# Shaping a nanobody against a phytoene/squalene synthase family protein

The target is a phytoene/squalene synthase family protein from Flavobacteriales, possibly a single domain of it.

Target sequence: MKEIFDIVSYRSSEITTKLYSTSFSLGIKALDRELHKPIYAIYGFVRLADEIVDTFHNFDKETLLSKFKHDTHESIKDKISLNPILNSFQDVVNSYNIDLDLVDTF

Starting nanobody, numbered sequentially along the chain: EVQLVESGGGLVQAGGSLRLSCVASGITLDGELNAWYRQPPGNERDWVATIVAFVPLYADSVKGRFTVSRDNAKNTLYLQMNSLEPEDTATYYCWDGREQIWGQGTLVTVSS

Predicted complex (target, then binder):
Amino acid sequence: MKEIFDIVSYRSSEITTKLYSTSFSLGIKALDRELHKPIYAIYGFVRLADEIVDTFHNFDKETLLSKFKHDTHESIKDKISLNPILNSFQDVVNSYNIDLDLVDTF
Amino acid sequence: EVQLVESGGGLVQAGGSLRLSCVASGITLDGELNAWYRQPPGNERDWVATIVAFVPLYADSVKGRFTVSRDNAKNTLYLQMNSLEPEDTATYYCWDGREQIWGQGTLVTVSS
């Protein structure tokens, strides 16, 4: 059921955020509760992209980044991704009508 | 000392525009979580906009009229407010999520 998968996706982004930054996670909790899930989804996406560029040195970073960019655009178009981080991100992009030009500049 | 200082508020006629600035000192704003809130006279502080790294989110009441941005070189958060309405009258506050601190606020008054 896609609804359960969407819950898993948002929780995966929350876990990602909490593991990579305690201070960012605490900042989120100080904001209005309705903002928590979309902010986790955005941060999880940004963090994964940054890890490809800055951390995964022993892997083919160019191929990984190209695939990540492609999958990001496909997820927004299709309104689903089997990658939980991309799935919650596309849901936020589509729900908040986030400018695709901003997504392309990362 | 860590500070956020807002500026750019004032009196403006309905339909007008203002650009608010929030200059950070003692902390960098790069790539982090920042927000604008506003407190209308006699009311609680309301969320206006948040920026998460480079991605903005807006309250429904300001979507399409307000734009949040950050200039990391100037360590400054901006709020461009267009098509202002009397209901936008409030003290506007800048917020940083890392330090969980507020600025002092800048008053915006929109006359009809």
């Amino acid at each position: 059921m896609k609804e359960i998968f969407d819950i898993v996706s948002y929780r995966s982004s929350e876990i990602t955020t909490k593991l990579y930054s305690t201070s960012f996670s605490l900042g989120i909790k100080a904001l209005d509760r309705e903002l928590h899930k979309p902010i986790y989804a955005i941060y999880g996406f940004v963090r994964l992209a940054d890890e490809i560029v800055d951390t995964f040195h022993n892997f083919d970073k160019e191929t990984l980044l190209s695939k990540f960019k492609h999958d990001t655009h496909e997820s927004i178009k299709d309104k689903i991704s089997l990658n939980p981080i991309l799935n919650s991100f596309q849901d936020v992009v589509n729900s908040y009508n986030i400018d695709l030009d901003l997504v392309d500049t990362f | 000392e860590v500070q956020l200082v807002e500026s750019g508020g004032g009196l403006v006629q309905a339909g007008g525009s203002l650009r608010l600035s929030c200059v950070a000192s003692g902390i960098t704003l790069d790539g982090e979580l920042n927000a604008w809130y506003r407190q209308p006279p006699g009311n609680e502080r309301d969320w206006v906009a948040t920026i998460v790294a480079f991605v903005p989110l807006y309250a429904d009441s300001v979507k399409g009229r307000f734009t949040v941005s950050r200039d990391n070189a100037k360590n400054t958060l901006y709020l461009q407010m267009n098509s202002l309405e009397p209901e936008d009258t409030a003290t506007y506050y800048c917020w940083d999520g890392r330090e969980q601190i507020w600025g002092q606020g800048t008053l915006v008054t929109v006359s009809s």

Every complex described here is a computed model, so every outcome is a prediction rather than a measurement.

## CDR2 and the target's nonpolar side chains

Step 1 changes the binder's alanine 35 to phenylalanine and phenylalanine 54 to methionine. Ala35, in CDR1, only grazes target Leu31, while Phe54, in CDR2, rests on target Val46, Leu102 and Phe106. Predicted binding is greatly reduced, so the starting design remains the parent, the design on which changes are made. Phe35 reaches target Leu31 and Ile39, but binder Leu33 and Tyr37 lose Leu31, and Met54 merely brushes Leu102. Crowding at 35 and the missing ring at 54 could each contribute.

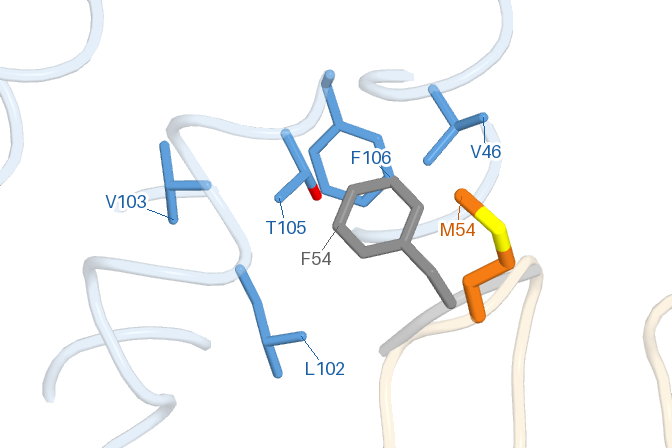
Phenylalanine 54 to methionine near target Val46, Leu102 and Phe106, with the old side chain gray, the new one orange and target residues blue. These views use one predicted model apiece and draw its polar contacts as dashes; only those that persist from model to model count as bonds in the text.

Step 2 changes valine 55 to isoleucine in CDR2, where the valine lies against target Ile42 and Ile98. Predicted affinity increases, and this variant becomes the parent. Ile55 keeps both contacts and adds target Phe89. Isoleucine shares valine's branching next to the backbone but has one more carbon, so it probably fills spare hydrophobic space without upsetting the loop.

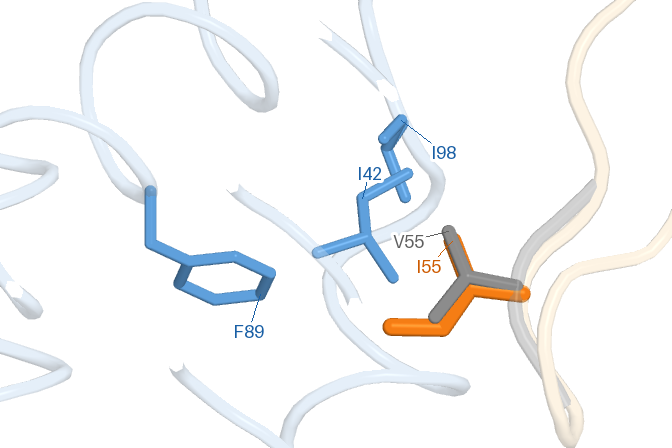
Valine 55 to isoleucine among target Ile42, Phe89 and Ile98.

## Along the target helix at Gly27

Step 3 changes glutamine 100 to isoleucine, at a CDR3 position that touches target Gly27. The change is predicted to be harmless, but brings no clear gain and is not kept. Ile100 covers target Leu26 and Ala30 as well as Gly27, a reminder that a wider contact need not make a better design.

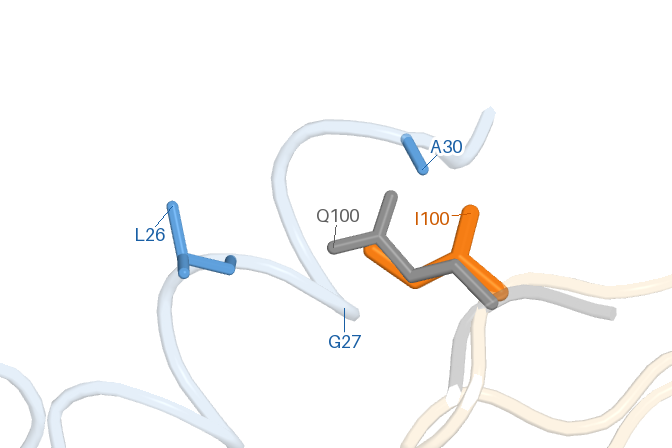
Glutamine 100 to isoleucine beside target Leu26, Gly27 and Ala30.

Step 4 pairs alanine 35 to serine with glycine 97 to alanine in CDR3. Ala35 lightly touches target Leu31, and Gly97 skims target Ser23 and Gly27. The variant is a poorer predicted binder and is dropped. Ser35 still only grazes Leu31, while Ala97 settles on Gly27 and binder Leu33 leaves it. A hydroxyl in nonpolar surroundings or the loss of glycine's flexibility may be the cost.

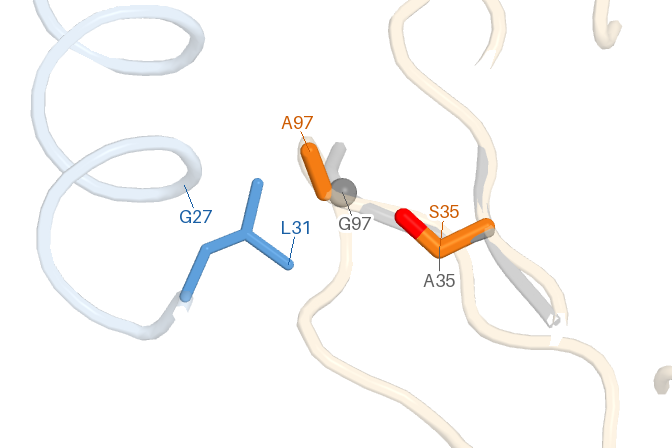
Glycine 97 to alanine and alanine 35 to serine, with target Gly27 and Leu31.

## CDR2 from target Leu102 to Ile39

Step 5 changes proline 56 to leucine. The proline sits against target Leu102. Predicted affinity decreases sharply, and the parent stays. Leu56 finds no lasting contact, and gains elsewhere, including a hydrogen bond from binder Tyr37 to the backbone of target Asp32, do not compensate. Proline's ring restricts the backbone, so it may hold CDR2 in a shape that leucine, although hydrophobic, cannot maintain.

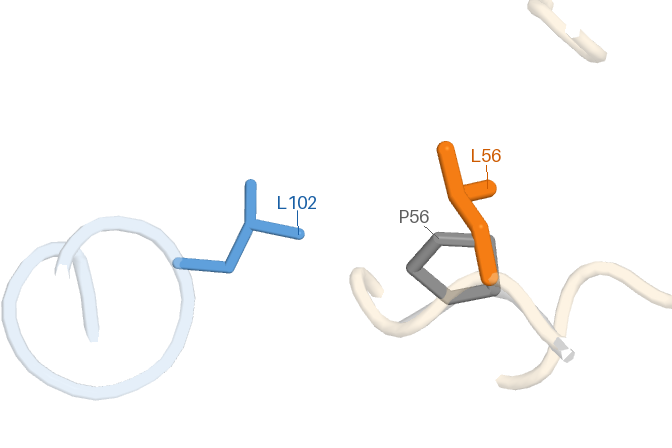
Proline 56 to leucine near target Leu102.

Step 6 changes valine 52 to threonine and glycine 97 to phenylalanine. Val52 nestles among target Phe24, Ile39 and Ile42, whereas Gly97 just skims target Ser23 and Gly27. The pair is predicted to be very harmful and is discarded. The binder cannot be placed reliably, so its new contacts are unknown. Threonine may bring a hydroxyl into an oily patch, or phenylalanine may be too large for its site.

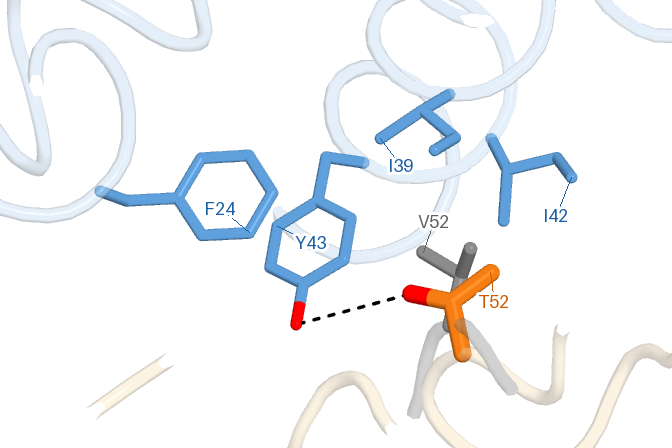
Valine 52 to threonine, with target Phe24, Ile39, Ile42 and Tyr43.

Step 7 changes threonine 50 to tryptophan and phenylalanine 54 to leucine. Thr50 is in faint contact with target Leu31, Leu35 and Ile39, and in this parent Phe54 rests on target Leu102 and Phe106. The result is a much poorer predicted binder and is set aside. Trp50 presses on the residues that threonine only grazes, but binder Leu33 loses Leu31 and Ile39, and Leu54 has no steady partner. As in step 1, added bulk seems to displace a neighbor while position 54 loses its ring, and the effects cannot be separated.

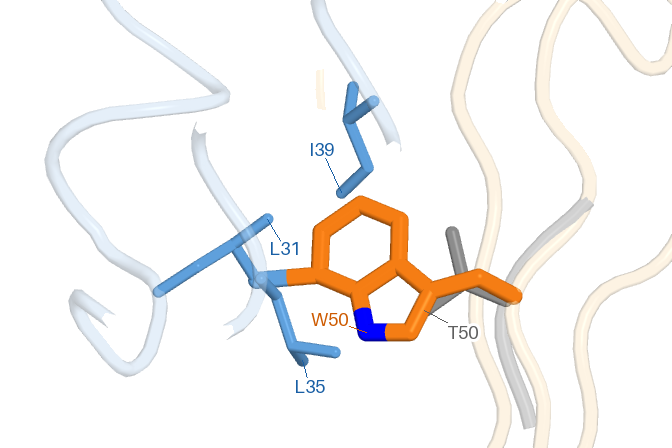
Threonine 50 to tryptophan beside target Leu31, Leu35 and Ile39.

## CDR1 and the surface around target Phe24

Step 8 changes leucine 33 to proline and proline 56 to threonine. Leu33 spans target Phe24, Gly27, Ile28, Leu31 and Ile39, and Pro56 meets target Leu102. Predicted binding is severely reduced, leaving the parent in place. No dependable arrangement of the complex emerges. Adding a proline to one loop and removing one from another could distort both, besides sacrificing leucine's reach.

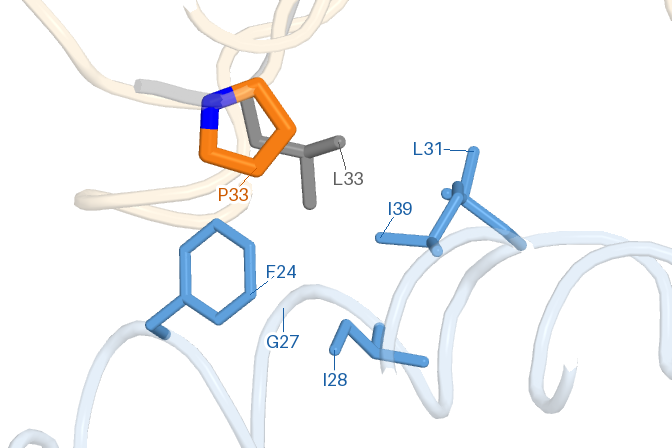
Leucine 33 to proline, with target Phe24, Gly27, Ile28, Leu31 and Ile39.

Step 9 changes leucine 33 to tryptophan, in that same patch, and glutamine 100 to alanine, over target Gly27. Together they are predicted to be very harmful, and neither is kept. Trp33 holds target Phe24, Ile28 and Ile39 and adds Tyr43, but gives up Gly27 and Leu31. Ala100 only brushes target Ser23. The broad indole probably fits leucine's space badly, though the shortening at 100 may also matter.

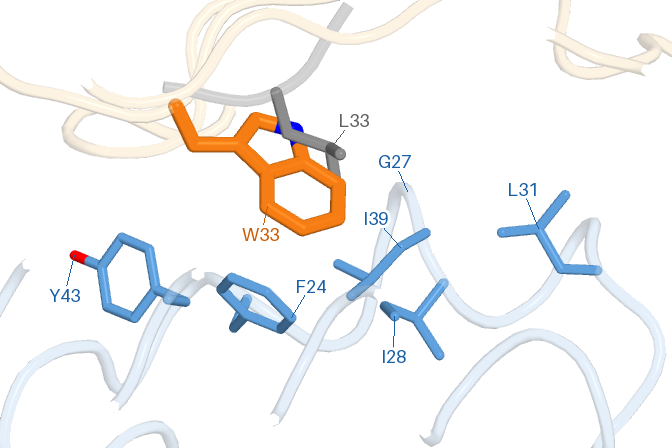
Leucine 33 to tryptophan among target Phe24, Ile28, Leu31, Ile39 and Tyr43.

Step 10 changes leucine 33 to serine, threonine 50 to serine, phenylalanine 54 to leucine and proline 56 to serine. Leu33, and marginally Thr50, touch the patch around target Leu31 and Ile39, while Phe54 and Pro56 share target Leu102. Predicted affinity decreases steeply, and the parent stands. The model gives no trustworthy placement, plausibly because nonpolar surface is stripped from both patches at once.

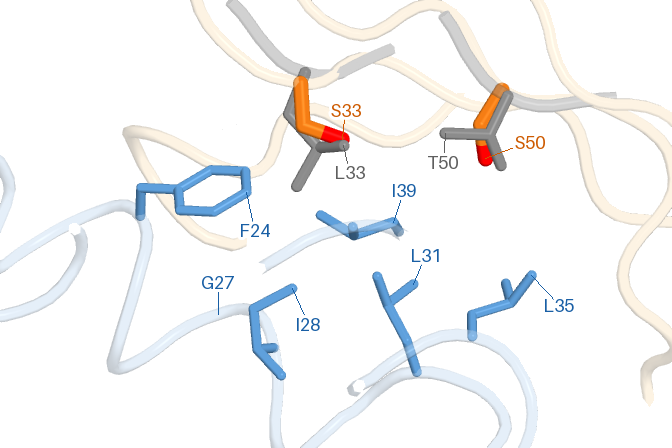
Leucine 33 to serine and threonine 50 to serine near target Phe24, Leu31, Leu35 and Ile39.

## The flanks of CDR1 and CDR2

Step 11 changes glutamate 32 to valine and leucine 57 to methionine. Glu32 grazes target Phe24, and Leu57 lies on target Ile42 and Tyr96. Predicted binding is reduced, so the variant is dropped. Val32 remains marginal, while Met57 keeps leucine's partners and adds target Pro38 and Ile39. Binder Thr50 gains Ile39, and binder Leu33 loses target Gly27. These contacts do not readily explain the decline.

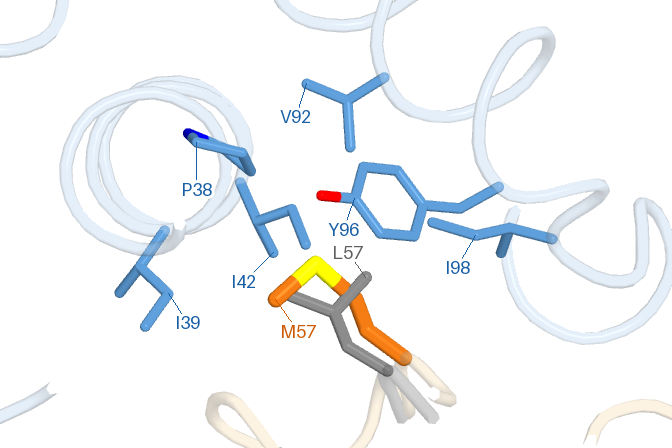
Leucine 57 to methionine beside target Pro38, Ile39, Ile42 and Tyr96.

Step 12 changes glutamate 32 to tyrosine, phenylalanine 54 to tryptophan, leucine 57 to aspartate and glycine 97 to alanine. Glu32 and Gly97 hardly meet the target, but Phe54 covers its Leu102 and Phe106, and Leu57 its Ile42 and Tyr96. This is a far poorer predicted binder and is not retained. Its position on the target is uncertain. A charged aspartate against nonpolar residues is one suspect, and the larger ring at 54 another.

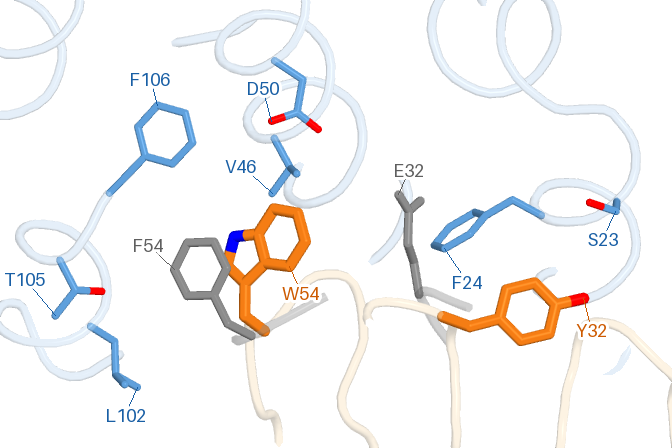
Phenylalanine 54 to tryptophan and glutamate 32 to tyrosine, laid onto the parent's pose, near target Phe24, Val46, Leu102 and Phe106.

## The aromatic residues at binder positions 95 and 54

Step 13 changes tryptophan 95 to isoleucine in CDR3, where the indole leans on target Gly27 and Leu31. Predicted binding is essentially unchanged, and the parent keeps Trp95. Ile95 only skims target Ala30 and Leu31, but binder Ala35 closes onto Leu31 and binder Tyr37 hydrogen-bonds to the backbone of target Asp32. These adjustments may offset the lost ring.

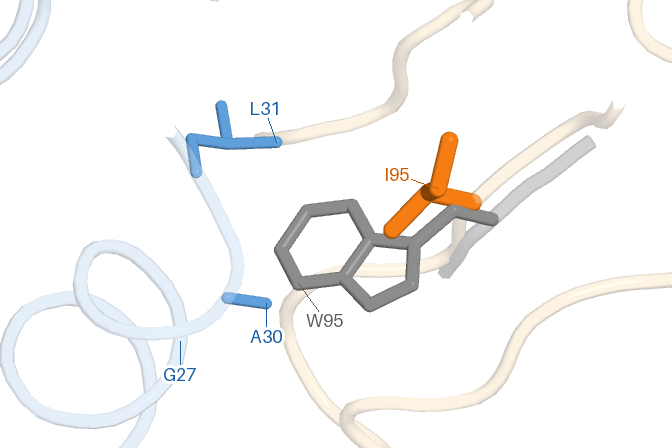
Tryptophan 95 to isoleucine beside target Gly27, Ala30 and Leu31.

Step 14 changes glycine 31 to proline and phenylalanine 54 to tyrosine. Gly31, in CDR1, has no stable contact, and Phe54 rests on target Leu102 and Phe106. The pair is predicted to be helpful, and both enter the parent. Tyr54 lies against target Val46, Leu102 and Thr105, and binder Tyr37 gains the hydrogen bond to target Asp32's backbone. Pro31 still has no steady partner but may stiffen its loop, while tyrosine preserves a flat ring and adds a polar tip. Either could account for the gain.

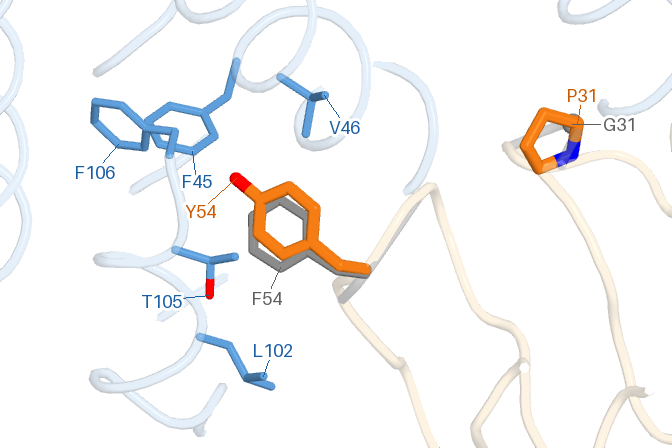
Phenylalanine 54 to tyrosine and glycine 31 to proline, with target Val46, Leu102, Thr105 and Phe106.

Step 15 changes glutamate 32 to arginine, leucine 33 to isoleucine, alanine 35 to glycine and tyrosine 54 to phenylalanine. Glu32 now lies on target Phe24 and Tyr43, Leu33 fills its usual patch, Ala35 grazes target Leu31, and Tyr54 has the contacts just described. Predicted affinity decreases greatly, and all four are discarded. Arg32 hydrogen-bonds to target Ser21 and Ser23, but Ile33 retains only target Phe24 and Ile39, Gly35 loses touch, and Phe54 returns to target Leu102 and Phe106. The new hydrogen bonds apparently cannot repay the lost packing.

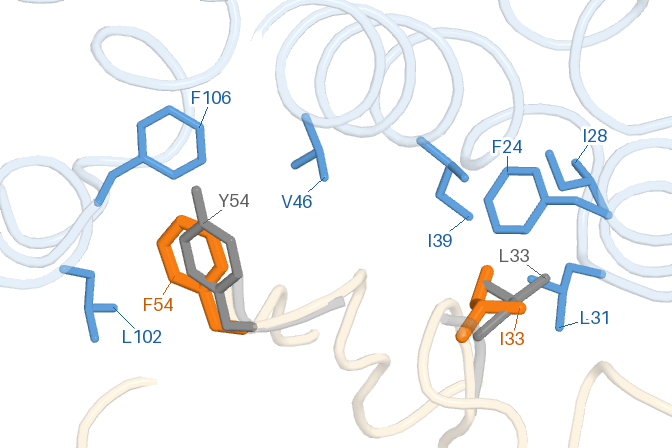
Leucine 33 to isoleucine and tyrosine 54 to phenylalanine, with target Phe24, Leu31, Ile39, Val46 and Leu102.

## CDR3 and CDR2 across the target's helices

Step 16 changes glycine 97 to asparagine, at a position in light contact with target Gly27. The change is predicted to be harmless, and the parent stays as it is. Asn97 brushes target Ser23, Phe24, Gly27 and Ile28 without settling on any, which suggests room for a modest side chain but little reward.

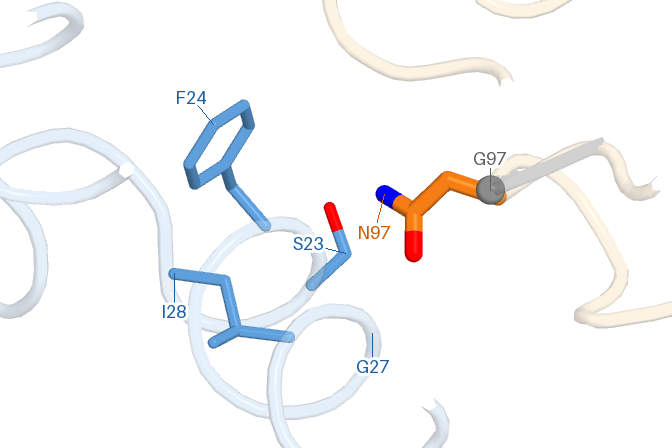
Glycine 97 to asparagine near target Ser23, Phe24, Gly27 and Ile28.

Step 17 changes alanine 53 to valine, leucine 57 to isoleucine, glycine 97 to asparagine and glutamine 100 to isoleucine. Ala53 touches target Val46, Leu57 meets target Ile42 and Tyr96, and Gln100 and, faintly, Gly97 contact target Gly27. Predicted binding is improved, and all four are kept. Val53 adds target Tyr43, to which binder Glu32 now hydrogen-bonds, and Ile57 trades target Ile42 for Ile98. Asn97 stays loosely engaged and Ile100 remains on Gly27. Since those two changes are each neutral alone, the CDR2 pair is the likelier source of the gain, though no variant isolates it.

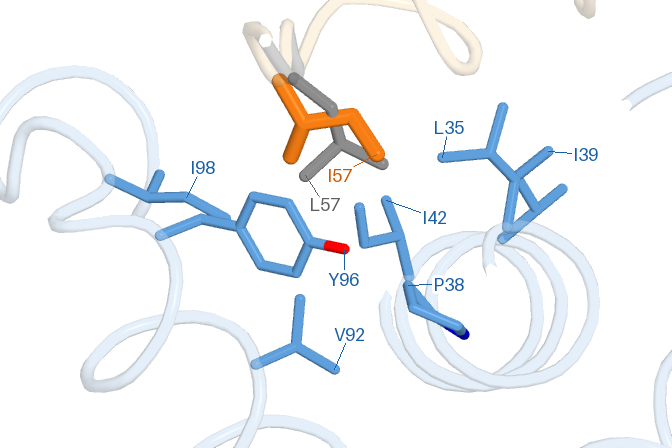
Leucine 57 to isoleucine among target Ile42, Tyr96 and Ile98.

## The interface as a whole

The design from step 17 is the best overall and a far better predicted binder than the start. It carries Pro31, Val53, Tyr54, Ile55, Ile57, Asn97 and Ile100.

Final sequence: EVQLVESGGGLVQAGGSLRLSCVASGITLDPELNAWYRQPPGNERDWVATIVVYIPIYADSVKGRFTVSRDNAKNTLYLQMNSLEPEDTATYYCWDNREIIWGQGTLVTVSS

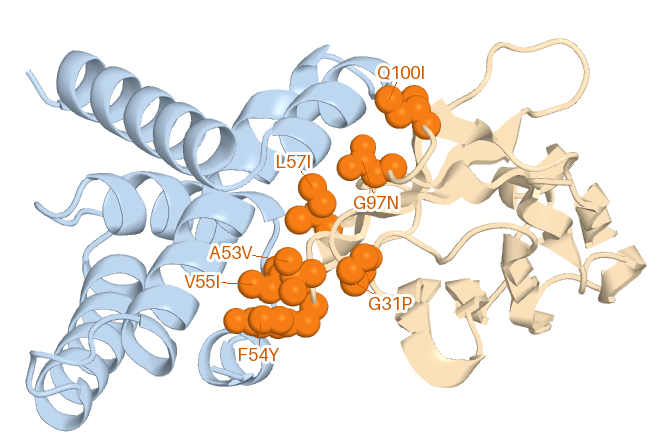
The final complex, with the target pale blue, the binder pale orange and side chains that differ from the start as orange spheres.

The predictions favor a closely fitted hydrophobic surface built from the binder's Leu33 and CDR2. They favor leucine at 33 against target Phe24, Leu31 and Ile39, valines at 52 and 53 beside target Tyr43, and isoleucine at 55 reaching target Phe89. Position 54 does best with tyrosine or phenylalanine, 56 with proline, and 57 with a branched nonpolar side chain. Binder Glu32 and Tyr37 add modeled hydrogen bonds to target Tyr43 and Asp32, respectively, while CDR3 tolerates some variation.

The predictions disfavor replacing Pro56. With less certainty, because the changes come in groups, they also disfavor replacing Leu33, adding bulky rings at 35 or 50, removing the ring at 54, and putting polar groups at 52 or 57. Extra contacts appear most useful when they leave the existing hydrophobic packing largely intact.